# Mutations in a minibinder against a Verrucomicrobium response regulator

The target was a response regulator from Verrucomicrobium, possibly a single domain of it.

Target sequence: MKPVTPKDSLRIFIVEDHEAILKMLSGYLRARGHTVVSACDIGNARQSFPGGQWDLLICDKHLPDGDGWELLLEPTQVPEPPYRVAMSGAATDRDVETALIDGCHHLPKPFGIEQIDAIVKAATHRRAGLACGIPRSENV

Starting binder sequence: QSINELAEEYLAELYLSNRNLSEEVMEREARRIAREHLSSPEDIEEFVRIFRKLYKEYRKVWQ

Here is the predicted structure of the unmutated complex.
Amino acid sequence: MKPVTPKDSLRIFIVEDHEAILKMLSGYLRARGHTVVSACDIGNARQSFPGGQWDLLICDKHLPDGDGWELLLEPTQVPEPPYRVAMSGAATDRDVETALIDGCHHLPKPFGIEQIDAIVKAATHRRAGLACGIPRSENV
Amino acid sequence: QSINELAEEYLAELYLSNRNLSEEVMEREARRIAREHLSSPEDIEEFVRIFRKLYKEYRKVWQ
Repeated sequence: MKPVTPKDSLRIFIVEDHEAILKMLSGYLRARGHTVVSACDIGNARQSFPGGQWDLLICDKHLPDGDGWELLLEPTQVPEPPYRVAMSGAATDRDVETALIDGCHHLPKPFGIEQIDAIVKAATHRRAGLACGIPRSENV
Repeated sequence: QSINELAEEYLAELYLSNRNLSEEVMEREARRIAREHLSSPEDIEEFVRIFRKLYKEYRKVWQ
């Protein structure tokens, strides 16, 4: 495993209540050199998320206190909002369509390193574009 | 970096790269990694115990 350079390190926020899935995802991302903070439900996410600047936000749909994808729709008041990822269990055509309509990258479970790496690459590219003043894409 | 964090990071990559990872291979890799990063026999055995526990949890996730 090769960690990213310091300039490519992302600040990542993950909302997921399944402990093993969270450990796998956060463990991999930390091993790659990224900073990861997480919340196990919507309430904790709302307390923690505004306290940081995030390059990447990953939210599971089904959380103990509601639909986690609603966090992806909430407006941010920062100039550089995070790249948004909509994570779900058994993916359906409706789940994929909903994520695309909202401008989010869809991550179905089960996932592997290829899907995680694609998300990280896209988030890194978007951050680089925002730093250069390039107009935002759908993923805001 | 704690022994738990080290085990979580290495297992995450190993398991996500090969979800058919057998227990035999997991045990061998756990000891190899532990010996590369840890000096005391007690720390090595603690790492292996954590690695094995996490592996069993991960195997249940997507069965």

All structures and binding effects described here came from computational prediction, and none was measured.

## Trial 1: E8Q

The E8Q variant was predicted to bind worse than the starting design, which remained the running best. Glu8, in the binder's first helix, had only grazed target Lys23 and Gly27. Gln8 packed against Lys23 and hydrogen-bonded to its backbone, but binder Tyr15 lost contact with target Met24. That loss, or the removal of a negative charge near a lysine, may have outweighed the new bond.

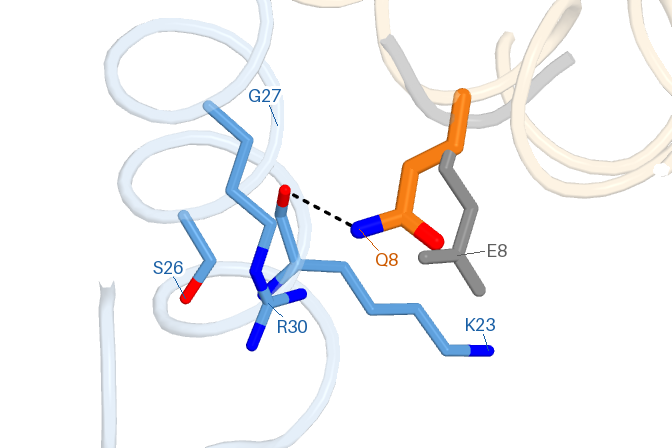
E8Q near target Lys23, Ser26, Gly27 and Arg30, with the old side chain in gray, the new one in orange and target residues in blue. The close-ups each come from a single predicted structure, whose polar contacts are dashed; the text goes by what most predictions agree on, which may be fewer bonds.

## Trial 2: V61A

V61A, in the binder's third helix, improved predicted binding and became the running best. Val61 had packed against target Ile21 and Met24, whereas Ala61 only brushed these residues, His18 and Ala20. Meanwhile, binder Trp62 gained contact with Ile21. Trimming the branched side chain may have let the neighboring indole settle more fully onto the hydrophobic surface.

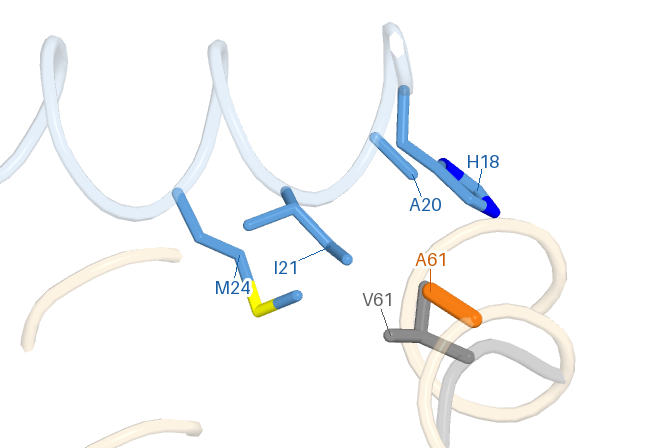
V61A beside target His18, Ala20, Ile21 and Met24.

## Trial 3: Y10T and Y58W

With Y10T and Y58W together, the binder was predicted to bind far worse than the running best, and it could not be placed reliably on the target. Tyr10, in the first helix, had made no consistent target contact, while Tyr58, in the third, had rested on target Ala20, Lys23 and Met24. Tryptophan may have been too bulky there, or threonine may have weakened the first helix.

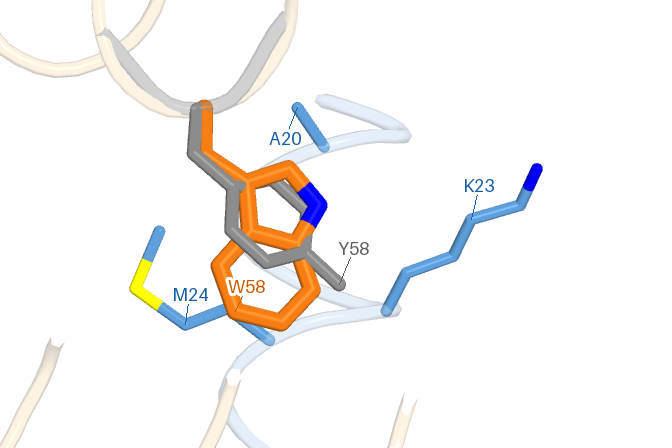
Y58W with target Ala20, Lys23 and Met24.

## Trial 4: W62M

Predicted binding worsened with W62M, and the mutation was dropped. Near the binder's C-terminus, Trp62 had spanned target Ile21 and Met24 on a helix and Lys109, Pro110 and Phe111 on a loop. Met62 kept Met24, Pro110 and Phe111 but no longer reached Ile21 or Lys109. Elsewhere, binder Leu16 gained target Gly112 and Ile116, and binder Ala61 gained Ile21, while binder Tyr58 lost Lys23. A narrow, flexible side chain apparently bridged the two surfaces less well than a broad ring system.

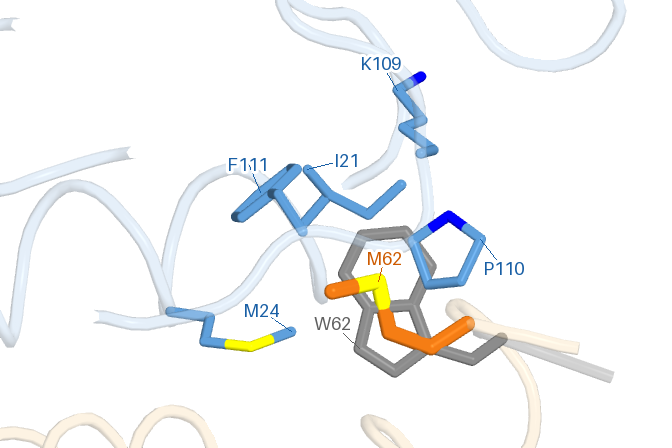
W62M among target Ile21, Met24, Lys109, Pro110 and Phe111.

## Trial 5: E8Q and E13V

The combination of E8Q and E13V was predicted to bind better, and both joined V61A in the running best. Gln8 again packed on target Lys23 and bonded to its backbone. Val13, also in the first helix, kept the contacts that Glu13 had made with target Met1 and Tyr28, and a nonpolar side chain plausibly suited these neighbors better than a carboxylate. Arg19, in a binder loop, gained a hydrogen bond to the backbone of target Pro110 and packing against Phe111. E8Q alone had been unfavorable, but that was before V61A, so the gain could not be assigned to either mutation.

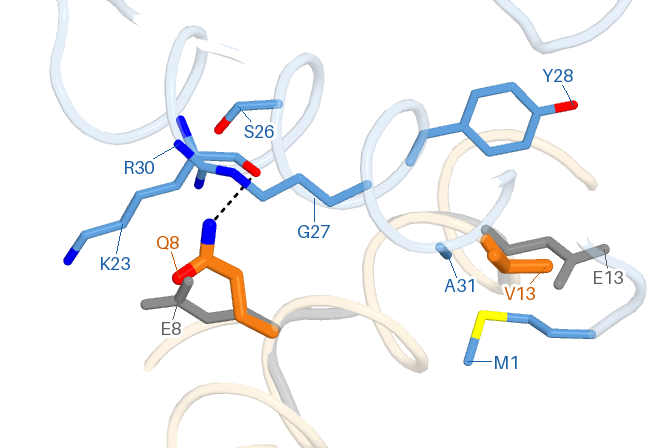
E8Q and E13V with target Met1, Lys23, Ser26, Gly27, Tyr28, Arg30 and Ala31.

## Trial 6: E9G and R19K

Pairing E9G with R19K gave a design predicted to bind much worse. In the first helix, Glu9 had packed on target Met1, Gly27, Arg30 and Ala31, whereas Gly9 lost Arg30 and scarcely reached the others. Arg19 had packed on target Pro110 and Phe111 and hydrogen-bonded to their backbone, but Lys19 made no lasting contact despite keeping the charge. Binder Gln8 picked up Gly27. The loss of packing at position 9, glycine's tendency to loosen helices and the missing guanidinium group could each have contributed.

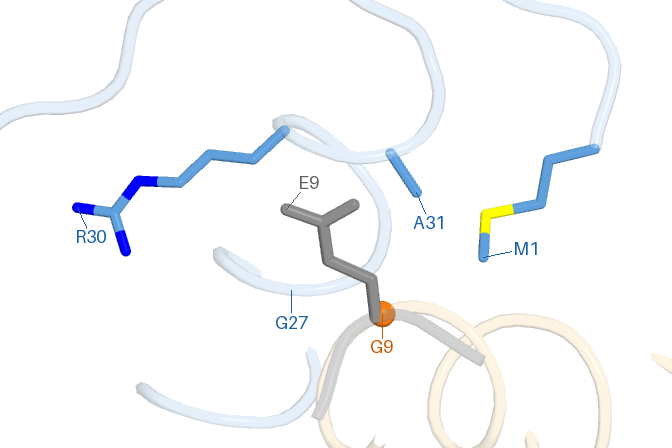
E9G opposite target Met1, Gly27, Arg30 and Ala31.

## Trial 7: Y10G and E57W

Y10G with E57W was also predicted to bind far worse than the running best. Tyr10 by now touched target Met1, a contact that glycine gave up. Glu57, in the third helix, had formed a salt bridge with target Lys23, and Trp57 replaced it with packing on target Glu19, Ala20 and Lys23. The added surface may have been a poor exchange for the charge pair, although a glycine within the first helix could equally have been responsible.

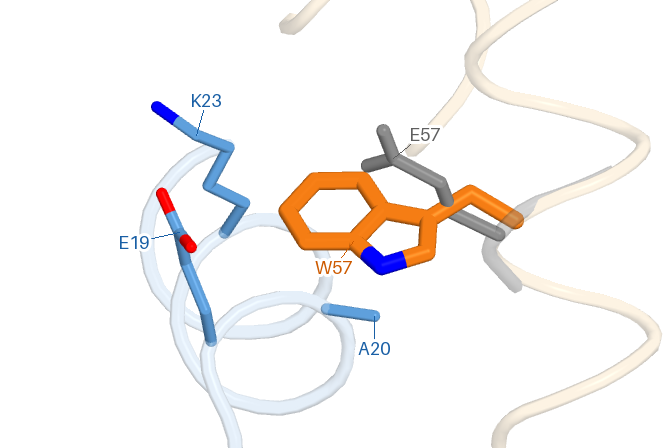
E57W beside target Glu19, Ala20 and Lys23.

## Trial 8: E9R

On its own, E9R made predicted binding much worse. Of the target residues that Glu9 had packed against, Arg9 retained only Gly27, losing Met1, Arg30 and Ala31. It also brought a positive charge close to Arg30. Repulsion and lost packing were the likely causes, suggesting that this part of the target preferred an acidic partner.

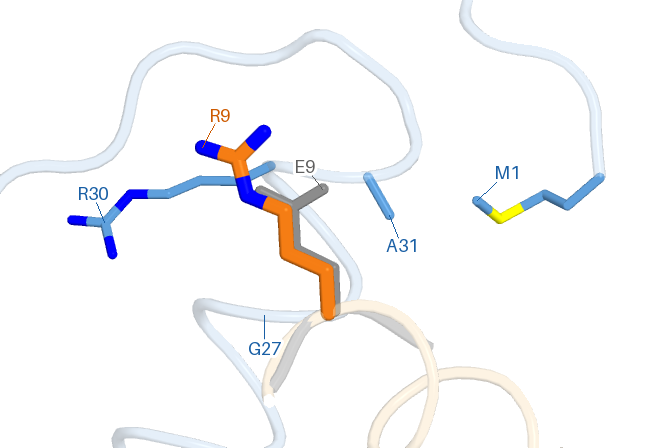
E9R with target Met1, Gly27, Arg30 and Ala31.

## Trial 9: E9D and R19Q

The design carrying E9D and R19Q was predicted to bind worse and was not kept. Asp9 formed a salt bridge with target Arg30 and still packed on Gly27, but the shorter side chain no longer packed on Met1 or Ala31. Gln19 held none of the arginine's contacts with target Pro110 and Phe111, and the salt bridge from binder Glu57 to target Lys23 disappeared. The new charge pair apparently did not offset these losses.

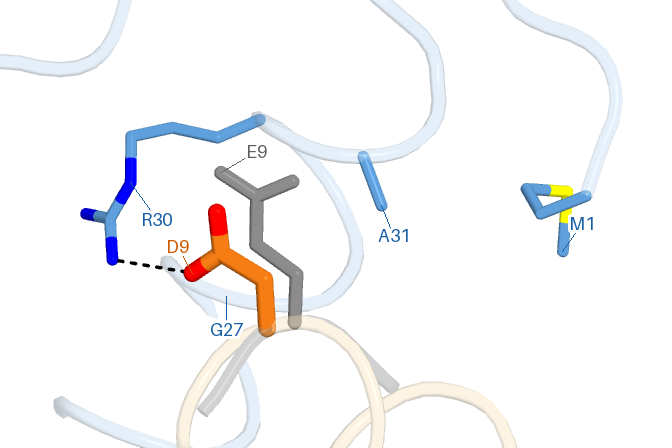
E9D near target Met1, Gly27, Arg30 and Ala31.

## Trial 10: V13A and L16W

V13A and L16W together were predicted to bind far worse, with no dependable model of the complex. Val13 had covered target Met1 and Tyr28. Leu16, one helical turn along, had nestled among target Met24, Tyr28 and Phe111, with a backbone-to-backbone hydrogen bond to Ile113. Tryptophan may have overfilled this hydrophobic site, while alanine offered less surface to Tyr28, but their effects were not separated.

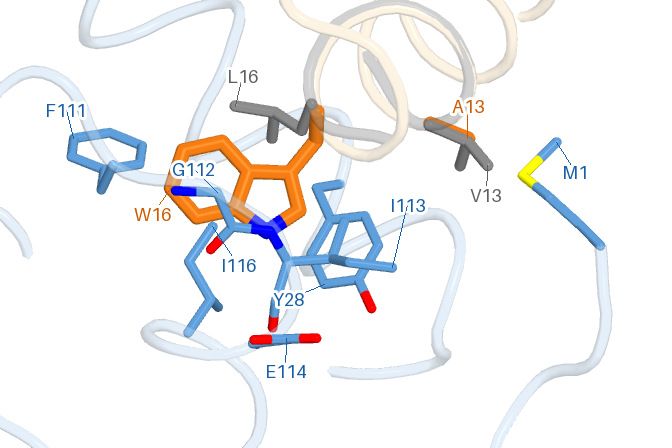
V13A and L16W, with the variant laid onto the earlier design's pose, near target Met1, Tyr28, Phe111, Ile113 and Ile116.

## Trial 11: Q8N and E9L

A large decline in predicted binding followed Q8N and E9L, and the binder's placement became uncertain. Gln8 had bonded to the backbone of target Lys23, and Glu9 had lain against Met1, Gly27, Arg30 and Ala31. Asparagine may have been too short to preserve the bond, and leucine removed the negative charge beside Arg30.

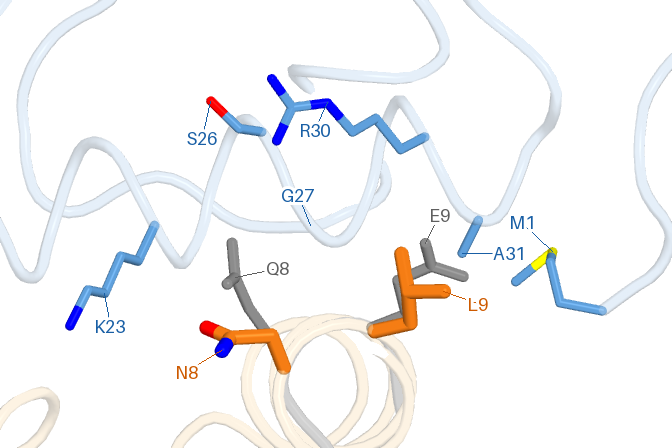
Q8N and E9L with target Met1, Lys23, Ser26, Gly27, Arg30 and Ala31.

## Trial 12: R19I and W62V

The variant with R19I and W62V was predicted to bind much worse and had no well-defined binding mode. Both Arg19 and Trp62 had engaged target Pro110 and Phe111, and Trp62 had also reached Ile21, Met24 and Lys109. Isoleucine has no side-chain hydrogen-bond donor and valine is much smaller than tryptophan, so the pair probably weakened the hold on the target loop from two sides.

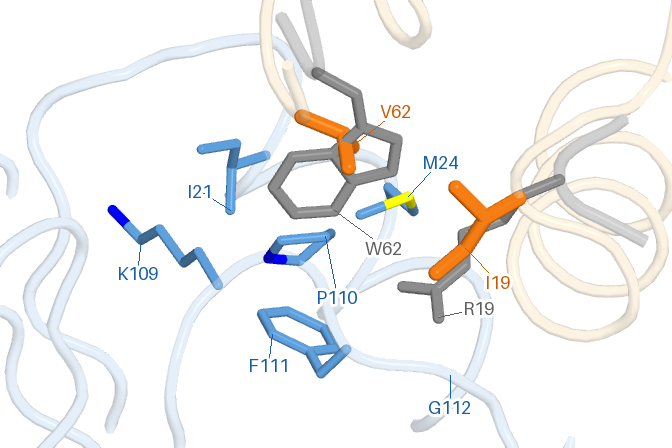
R19I and W62V around target Ile21, Met24, Lys109, Pro110 and Phe111.

## Trial 13: Q8W and E57Y

Introducing Q8W and E57Y left the design predicted to bind far worse, without a trustworthy docked structure. The original residues had both engaged target Lys23, Gln8 through its backbone and Glu57 through its charge. The two aromatic replacements may have disrupted these polar interactions or crowded the lysine.

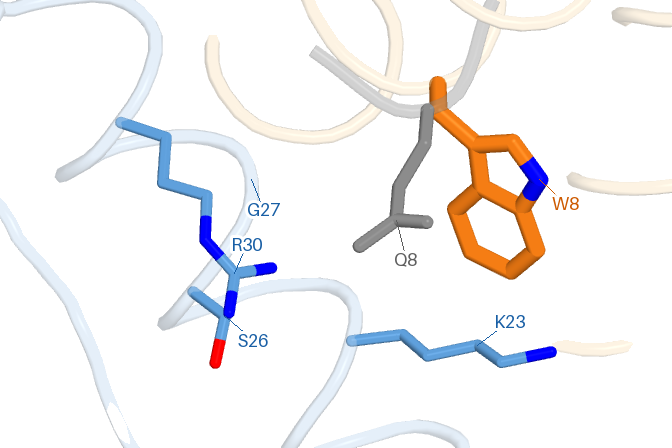
Q8W near target Lys23, Ser26, Gly27 and Arg30.

## Trial 14: Y15S and R19E

For Y15S with R19E, predicted binding was far worse and the binder's position was unresolved. Tyr15, in the first helix, had packed on target Met24, which the much smaller serine would be unlikely to cover. Glutamate reversed the charge at position 19 and could not donate hydrogen bonds to the backbone of the target loop. Either change might have accounted for the result.

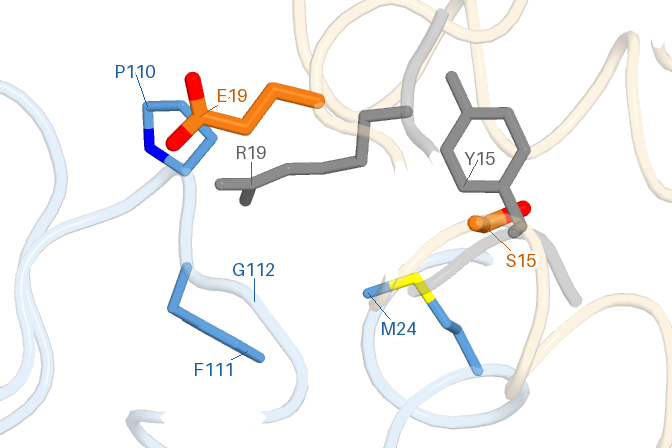
Y15S and R19E with target Met24, Pro110, Phe111 and Gly112.

## Trial 15: Q8M

The single mutation Q8M was predicted to bind worse than the running best. Met8 still packed on target Lys23 but lacked the hydrogen bond that Gln8 had made to its backbone. Because the side chains are similar in length, the comparison suggested that the amide was useful in this background, even though it had not improved the starting design in trial 1.

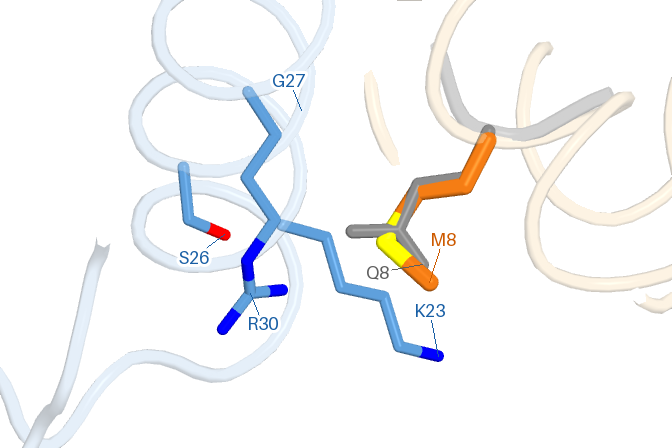
Q8M beside target Lys23, Ser26, Gly27 and Arg30.

## Trial 16: R19E and E57H

R19E combined with E57H was predicted to bind much worse, and no reliable complex emerged. The pair removed the arginine that had bonded to target Pro110 and Phe111 and the carboxylate that had paired with Lys23. Histidine, usually uncharged, would not be expected to restore that salt bridge. As in trial 14, the effect of R19E could not be separated from that of its partner.

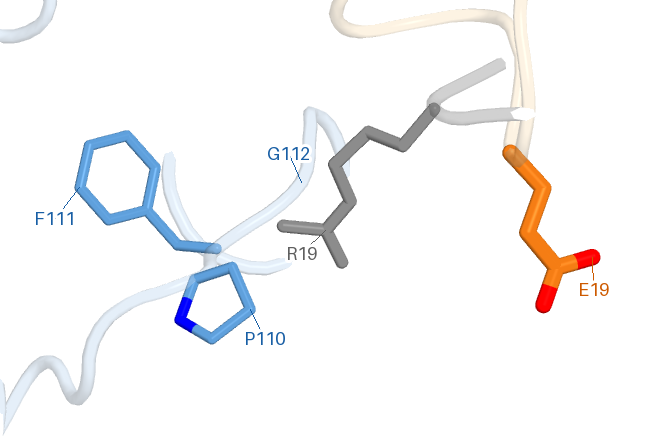
R19E near target Pro110, Phe111 and Gly112.

## Trial 17: Y58F

With Y58F, the binder was predicted to bind better, and this variant became the running best. Phe58 kept the tyrosine's packing on target Lys23 and Met24 but lost Ala20. Binder Arg19 also lost its hydrogen bond to Pro110 and its packing on Phe111. These contact changes did not explain the gain, although removing the hydroxyl may have lowered the cost of shedding water from the ring.

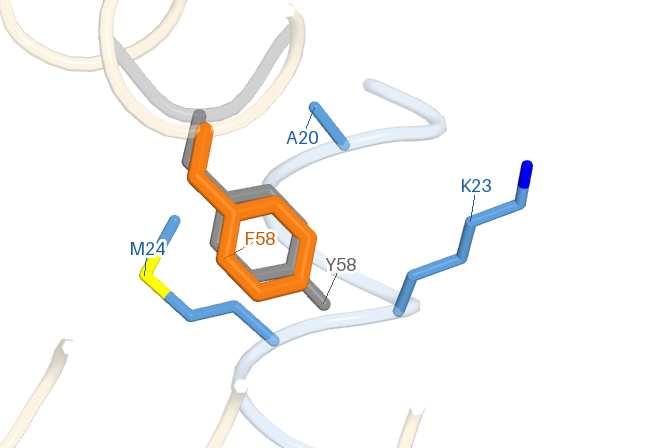
Y58F with target Ala20, Lys23 and Met24.

## Final design

The best design overall carried E8Q, E13V, Y58F and V61A. It was predicted to bind far better than the starting design, and its interface was modelled with confidence.

Final binder sequence: QSINELAQEYLAVLYLSNRNLSEEVMEREARRIAREHLSSPEDIEEFVRIFRKLYKEFRKAWQ

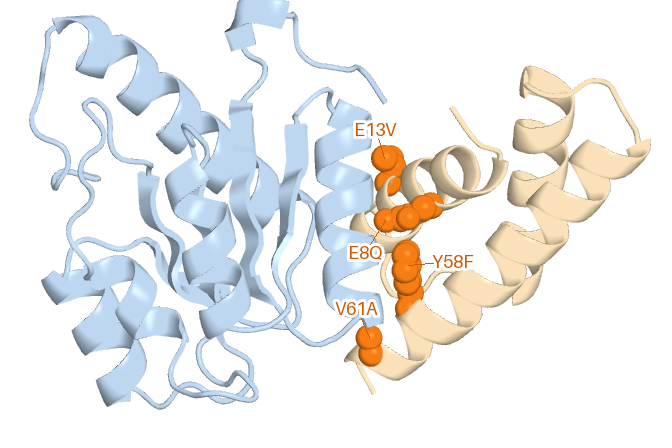
The final complex, with the target in pale blue, the binder in pale orange and side chains that differ from the start as orange spheres.

## What the predictions favored against this target

The predictions favored a hydrophobic center built around target Met24, which was contacted by binder Ala12, Tyr15, Leu16, Phe58 and Trp62. Ala12 lay against target Gly27 and Tyr28, Val13 covered Met1 and Tyr28, and Leu16 reached Tyr28 and Phe111. Single mutations supported phenylalanine over tyrosine at binder position 58, a small residue at 61 and a large aromatic at 62, bridging the target's helix and its Lys109–Phe111 loop.

Around this center, the preferred side chains were polar. Binder Gln8 hydrogen-bonded to target Ser26 and the Lys23 backbone, Glu9 lay beside Arg30, and Glu57 formed a salt bridge with Lys23, on which binder Leu54 also packed. Binder Arg19 rested on target Pro110. Every variant replacing Arg19 or Glu57 was predicted to bind worse, though each carried a second mutation.

The clearest changes to avoid were a positive charge at binder position 9, loss of the amide at 8 in favor of methionine, and a slimmer side chain at 62. Paired mutations also argued, less directly, against glycine in the first helix, serine at 15 and tryptophan at 8, 16, 57 or 58.